User: The target is a bacterial methylated-DNA--protein-cysteine methyltransferase.

Target sequence: MSSIFQSIHKLVAKIPPGRVATYGQIAAMLGVPGGARTVGWAMHGLPEGSEVPWHRVVGAGGLVRLPEFEGKAVQVILLRQEDVEVDGRGRIDLERFQWTAE

Starting minibinder: SLDQFLKEFYELVKKAPESYRKFMRTILKQLKEKERNGHEFTEPQKKFFEKFKEMVANEEGVTYEEFVNLLEDFVKEVERLKQ

Folding the sequences together gives this model.
């Protein structure tokens, strides 16, 4: 596993319940070559059963953008269980729910 | 709520039946986390979780129908107690 993927996973693991971060936010915080795309690949590569909270990483503008219907639906269910509001289009109000790391 | 969480998976599994084992693993992870954190389960939730734990212990033998029926039984029990 590459060291950049490990760094991405470690940072994502710090996102608390009820907060979200965008792929671009994670990339910017780590200075990831390839930006948000590389973060996406790191998330896709997580083993099943991982404790990394992949569901807390969302697309630009707070949009849940997983390509598969069931993956998107599962992410929405998991976020709502943490009291993150997700509207009917899969959008999250980042002013309310974006993780402010520091 | 946990009730709503399970009801949503009941509806989801009917729309995406081929992914039911993935949904089972997701539910198990969430329920075990709640158990570790001292969550007080209602009687319908306890009944569901006990049967579900037995079911997932033999995961490879679990059919879609068995899993959906377990979720359906849970939803029906919750609805009955509202009356």
């Amino acid at each position: 596993m590459s060291s950049i993927f490990q760094s991405i996973h470690k940072l994502v693991a710090k996102i608390p319940p009820g907060r979200v971060a965008t792929y671009g936010q994670i990339a910017a915080m780590l200075g990831v070559p390839g930006g948000a795309r590389t973060v996406g690949w790191a998330m896709h590569g997580l083993p099943e059963g991982s404790e990394v909270p992949w569901h807390r990483v969302v697309g630009a503008g707070g949009l849940v953008r997983l390509p598969e219907f069931e993956g998107k639906a599962v992410q929405v269910i998991l976020l709502r269980q943490e009291d993150v509001e997700v509207d009917g289009r899969g959008r999250i109000d980042l002013e309310r729910f974006q993780w402010t790391a520091e | 709520s946990l009730d709503q969480f399970l009801k949503e998976f009941y509806e989801l599994v009917k729309k995406a039946p081929e992914s039911y084992r993935k949904f089972m693993r997701t539910i198990l992870k969430q329920l075990k986390e709640k158990e570790r954190n001292g969550h007080e389960f209602t009687e319908p939730q306890k009944k569901f979780f006990e049967k579900f734990k037995e079911m997932v212990a033999n995961e490879e033998g679990v059919t879609y129908e068995e899993f959906v029926n377990l979720l359906e039984d849970f939803v029906k029990e919750v609805e009955r107690l509202k009356q």

Model: Every structure and binding effect described here is a computational prediction, not a measurement.

User: As a first step, I'm thinking about F9V for the binder. Worth it?

Model: Probably not; binding is predicted to fall sharply. F9, on the binder's first helix, rests against the target's V74 and I77. With valine there, the binder has no reliable placement on the target. Valine is still hydrophobic, but probably too short to fill the ring's space. The starting design remains the running best.

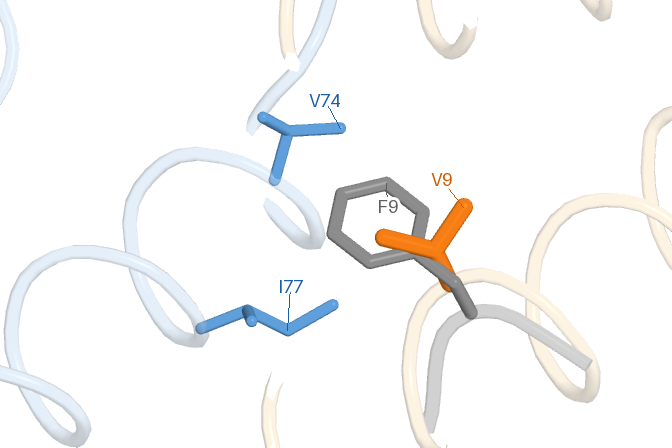
F9V beside the target's V74 and I77, with the old side chain in gray, the new one in orange and target residues in blue. Throughout, dashed lines are the polar contacts of just the one model drawn; the text follows the consensus of the predictions, so the two can differ.

User: Does the S19G variant bind the target less or more avidly than the running best?

Model: About equally avidly, by prediction. Binder position 19 lies in a loop and only grazes the target's E70, whether as serine or glycine. Elsewhere, the binder's K15 loses its contact with the target's F69, at no evident cost. The mutation is not kept.

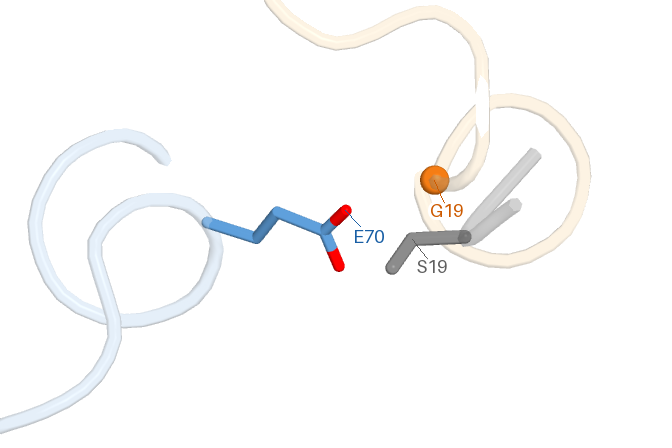
S19G with the target's E70.

User: I'm deciding whether to order the F9Q variant. Does it bind better or worse than the running best?

Model: Much worse; predicted binding drops steeply. The packing against the target's V74 and I77 gives way to an uncertain binding arrangement. Glutamine is longer than valine, but its polar amide is likely a poor partner for these hydrocarbon side chains.

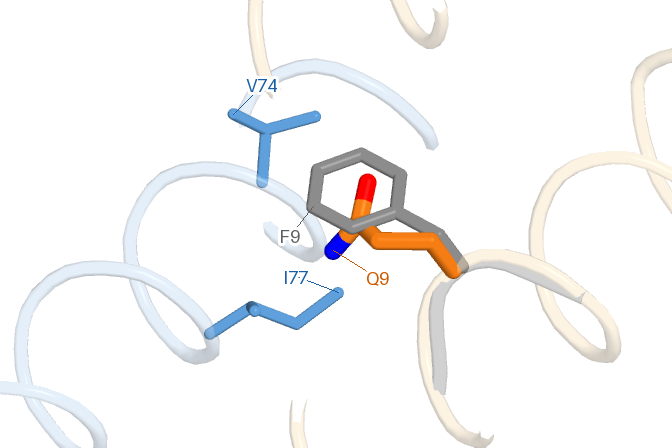
F9Q, laid onto the earlier design's pose, with the target's V74 and I77.

User: Is F5I worth making?

Model: Probably not; binding is predicted to fall. The binder's F5 sits one helical turn from F9 and lies against the target's I77 and Q81. With isoleucine, the complex cannot be modelled with confidence. That suggests hydrophobic character alone is not enough here, and that the broad, flat ring matters.

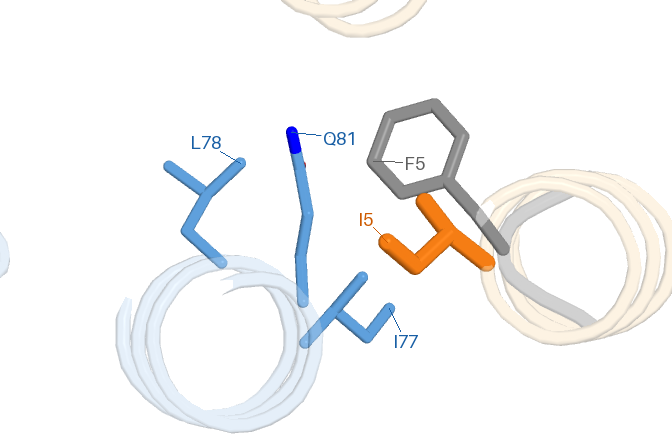
F5I with the target's I77, L78 and Q81.

User: Would R25Y make the binder hold the target less or more avidly?

Model: Far less avidly, the prediction says. R25, on the binder's second helix, leans on the target's E48 and forms a salt bridge with it. Tyrosine has no positive charge to offer that carboxylate, which may be why the variant finds no dependable docking position.

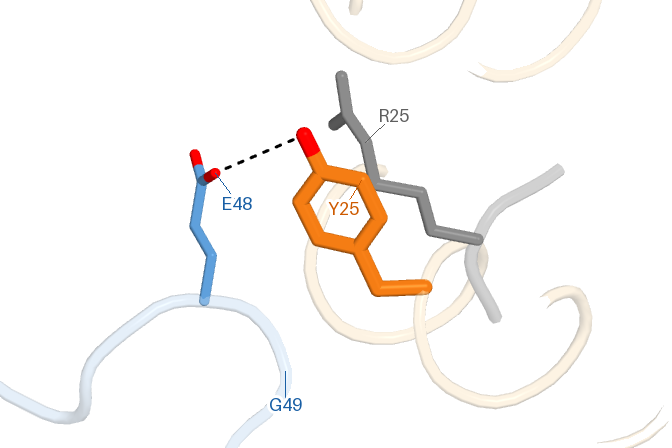
R25Y with the target's E48 and G49.

User: If I order L12M, should I expect better or worse binding than the running best?

Model: Worse; a large drop is predicted. L12, on the binder's first helix, nestles against the target's F69 and A73, while the methionine variant has no clear bound position. Both side chains are nonpolar, so perhaps branched leucine fits this spot in a way that a slender, flexible chain cannot.

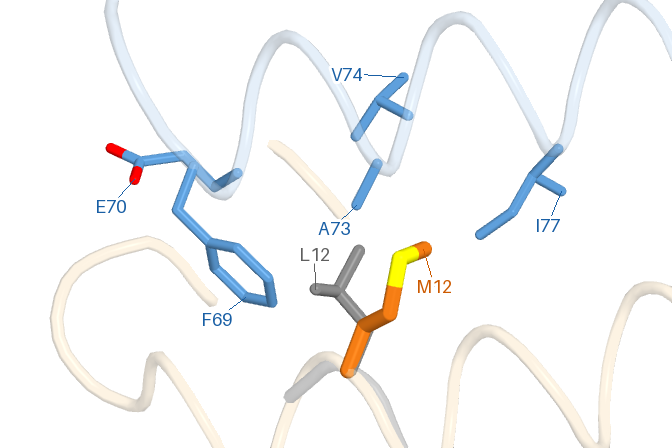
L12M, laid onto the earlier design's pose, with the target's F69, E70, A73, V74 and I77.

User: I'm thinking about E33I for this step. Worth it?

Model: Probably, yes. A gain in binding is predicted. Neither glutamate nor isoleucine at this site on the binder's second helix touches the target steadily, so the effect looks indirect. The binder's R36 gains a salt bridge with the target's E51, while the binder's K29 stops packing against E51. Removing a negative charge one turn from R36 may free that arginine to pair with the target, or ease repulsion from the target's acidic loop. The E33I variant becomes the running best.

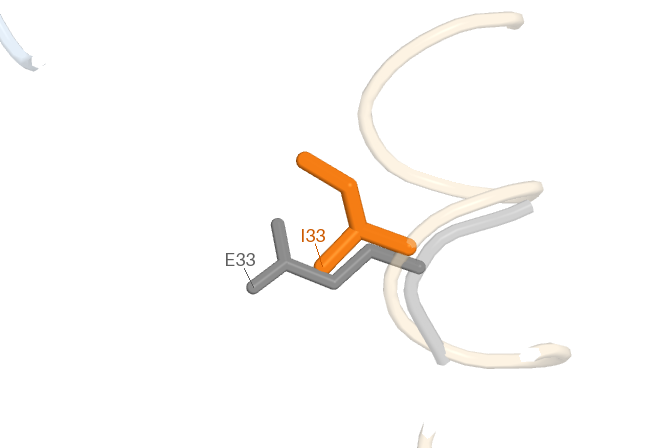
E33I, with no target residue close enough to be drawn.

User: With K34N added, does it bind less or more avidly?

Model: Much less avidly, according to the prediction. K34, on the binder's second helix, lies against the target's Q81, and with asparagine the binder's placement becomes uncertain. Asparagine is shorter, uncharged and less suited to a helix; any of these could contribute.

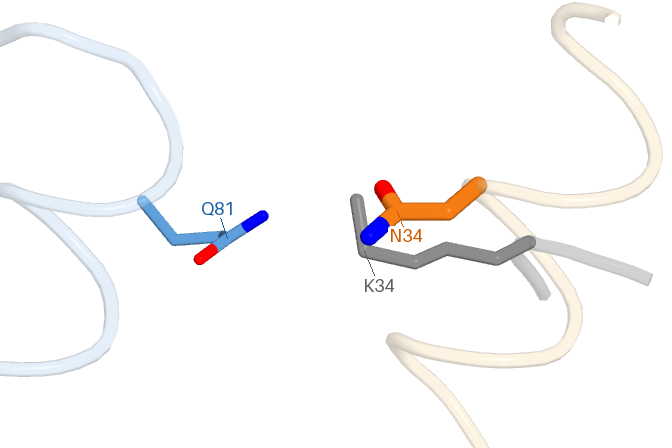
K34N, laid onto the earlier design's pose, with the target's Q81.

User: I might order the R36N variant. Is it better or worse than the running best?

Model: Worse; modelled binding drops. The binder's R36 pairs with the target's E51, whereas asparagine makes no lasting contact with the target. It lacks both the reach and the charge, which supports the idea that this salt bridge is useful.

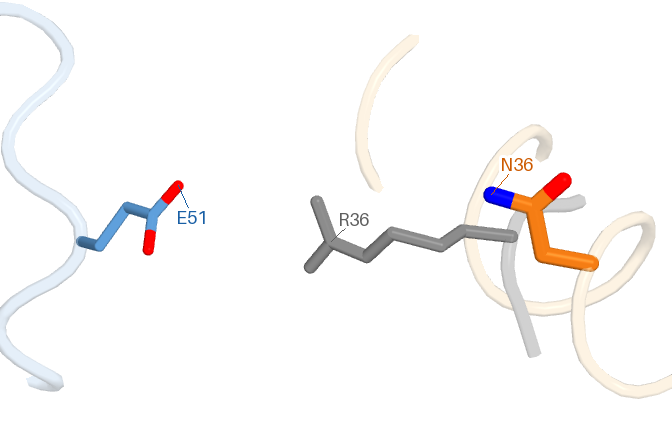
R36N with the target's E51.

User: What about F9V now that E33I is in place? Worth it?

Model: Probably not; binding is again predicted to fall sharply. Without the ring against the target's V74 and I77, no trustworthy complex emerges. The gain on the binder's second helix apparently cannot make up for this loss on the first.

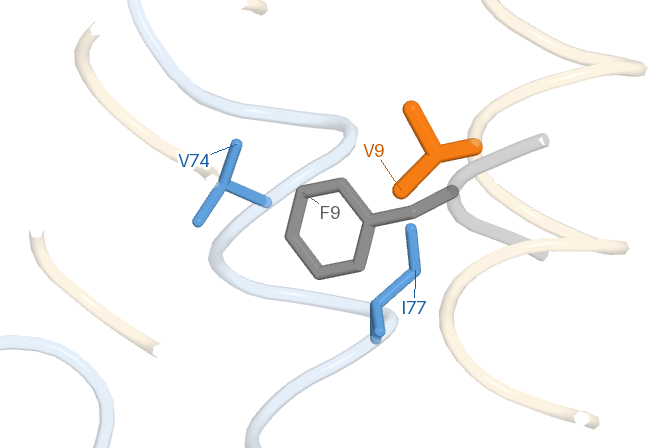
F9V with the target's V74 and I77.

User: Does the T26Y variant bind less or more avidly than the running best?

Model: Less avidly, as computed. T26, on the binder's second helix, only brushes the target's V74 and L78. Tyrosine reaches further and presses against the target's W54 and V74. The added contact does not explain the loss, though the bulky ring may be awkward to accommodate. Touching more of the target need not mean fitting it better.

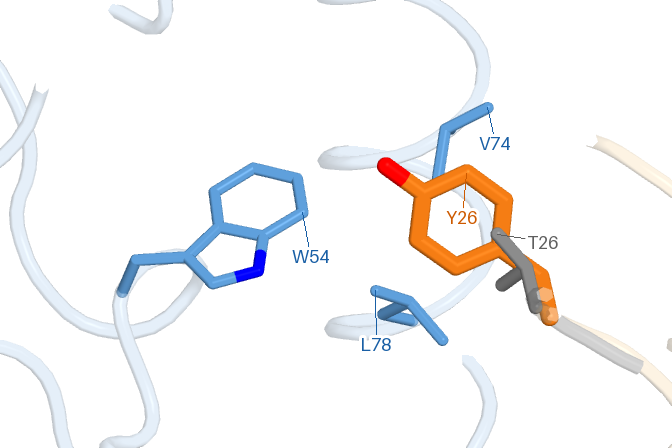
T26Y with the target's W54, V74 and L78.

User: Suppose I order F5I on top of E33I. Better or worse?

Model: Worse, and this time the predicted drop is large. The binder's F5 covers the target's I77 and Q81, and isoleucine again leaves the docking unresolved. Its compact, branched shape probably cannot span the same surface.

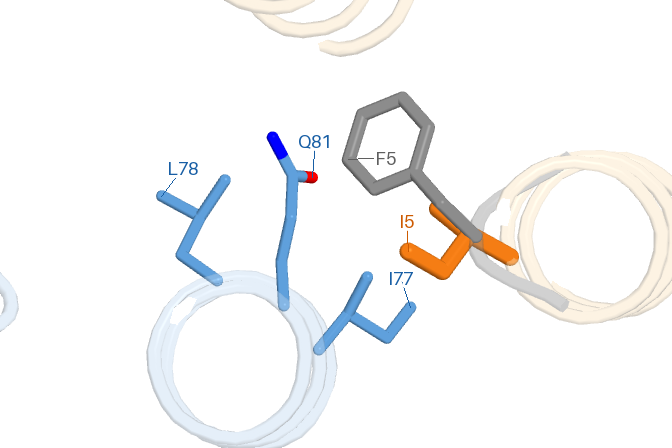
F5I beside the target's I77, L78 and Q81.

User: I'm considering F9Y. Is that mutation worth it?

Model: Probably not; a steep fall in binding is predicted. Tyrosine keeps the ring that meets the target's V74 and I77, yet the variant has no reliable bound arrangement. The added hydroxyl may crowd the site or become buried without a hydrogen-bond partner.

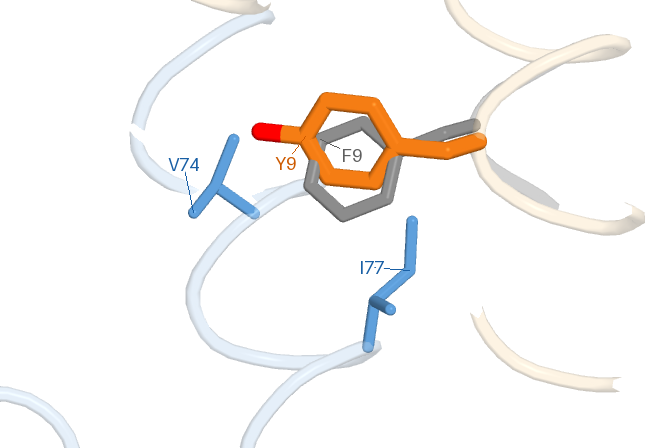
F9Y with the target's V74 and I77.

User: And T42S: less or more avid than the running best?

Model: About equally avid; no real change is expected. Binder position 42 is in a loop, and neither threonine nor serine keeps in contact with the target, so losing a methyl group seems to matter little. The running best still carries only E33I.

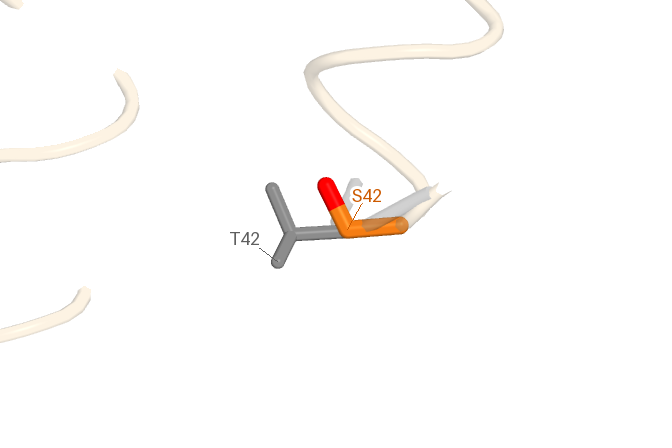
T42S, with no target residue near enough to be drawn.

User: I'm weighing an order for F9M. Does it bind better or worse?

Model: Worse; predicted binding drops, though less than with valine, glutamine or tyrosine. Methionine only skims the target's I77 and loses the contact with V74. Elsewhere, the backbone of the binder's S1 gains a hydrogen bond to the target's Q81. A long nonpolar chain may be a partial substitute for the ring, but F9 stays.

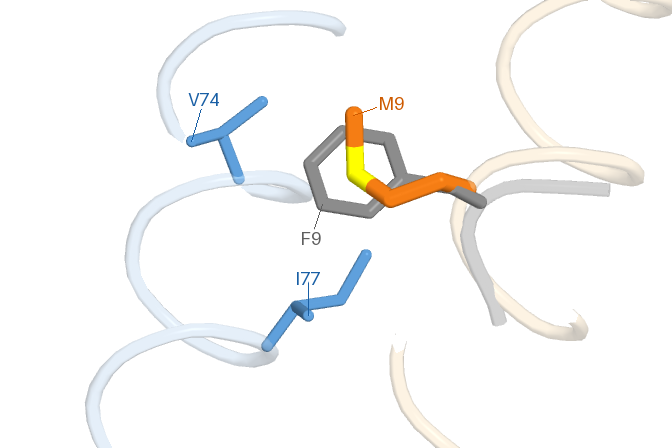
F9M with the target's V74 and I77.

User: Would F23Q be a worthwhile step?

Model: Probably not; binding is predicted to fall a long way. F23, on the binder's second helix, sits against the target's E70 and V74, while glutamine keeps only a faint touch on V74. The smaller, polar side chain likely leaves that part of the target helix poorly covered.

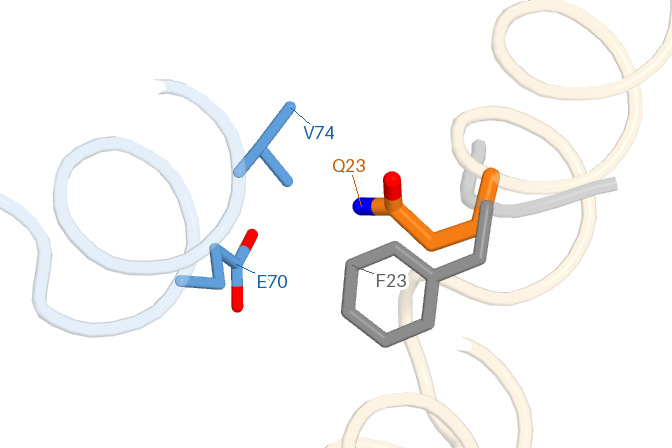
F23Q with the target's E70 and V74.

User: Does the E8D variant bind less or more avidly than the running best?

Model: More avidly, by prediction. Position 8, on the binder's first helix, rests on the target's I77 both before and after. Aspartate keeps the negative charge on a chain one carbon shorter, and the contacts do not explain the gain. The running best is now E8D/E33I.

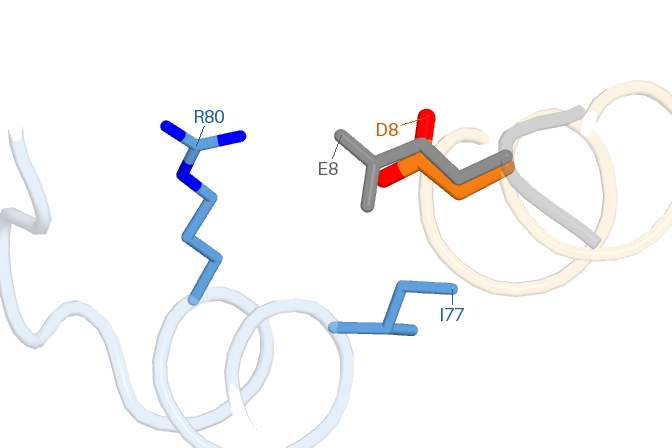
E8D with the target's I77 and R80.

User: I'm deciding whether to order that design with F5Y. Better or worse?

Model: Much worse; computed binding drops heavily. Phenylalanine fits against the target's I77 and Q81, but with tyrosine the binder cannot be placed with any certainty. As at binder position 9, the site may have no room or partner for a hydroxyl. Taken with F5I, this suggests that both shape and a nonpolar tip matter.

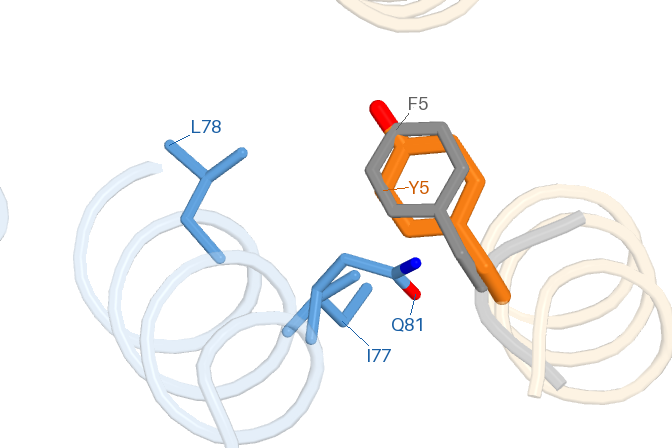
F5Y with the target's I77, L78 and Q81.

User: I'm thinking about K29L. Worth it?

Model: Probably, yes. Binding is predicted to improve. K29, on the binder's second helix, donates a hydrogen bond to the backbone of the target's S50. Leucine gives that up and settles against the target's E51, and the binder's I33 now meets E51 too. Glutamate has a nonpolar stretch below its charged tip, and packing along it may be worth more than an exposed hydrogen bond from a flexible lysine. K29L joins the running best.

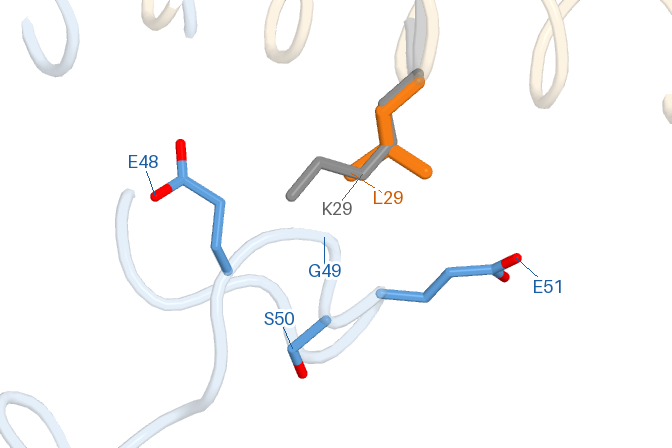
K29L with the target's E48, G49, S50 and E51.

User: Which design comes out best overall?

Model: The E8D/K29L/E33I variant, which is predicted to bind far better than the starting design and has a confidently modelled interface.

Its sequence: SLDQFLKDFYELVKKAPESYRKFMRTILLQLKIKERNGHEFTEPQKKFFEKFKEMVANEEGVTYEEFVNLLEDFVKEVERLKQ

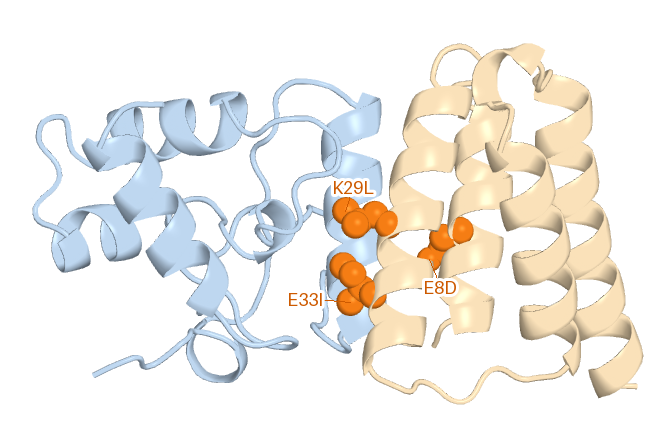
The whole final complex, with the target in pale blue, the binder in pale orange and the side chains of E8D/K29L/E33I as orange spheres.

User: So what does this target want from a binder?

Model: The predictions favor closely fitted nonpolar side chains along the target's helical surface from F69 to Q81. In the best design, the binder's F5 covers the target's I77, L78 and Q81; its F9 meets V74 and I77; its L12 meets F69, A73 and I77; and its F23 meets E70 and V74. Phenylalanine is favored at 5, 9 and 23, and leucine at 12, over every replacement tried. Beside this core, aspartate is preferred to glutamate at binder position 8, and lysine to asparagine at 34. The binder's K15 and Q30 also touch this surface, but no mutation tests them.

At the target's acidic loop, the predictions favor long, positive side chains with nonpolar neighbors. The binder's R25 and R36 form salt bridges with the target's E48 and E51, respectively, while its L29 and I33 lie against E51.

They argue against shrinking the core rings or adding hydroxyls to them, putting polar amides at binder positions 9 or 23, using methionine at 12 or a bulky tyrosine at 26, leaving glutamate at 33, and giving up either of those arginines.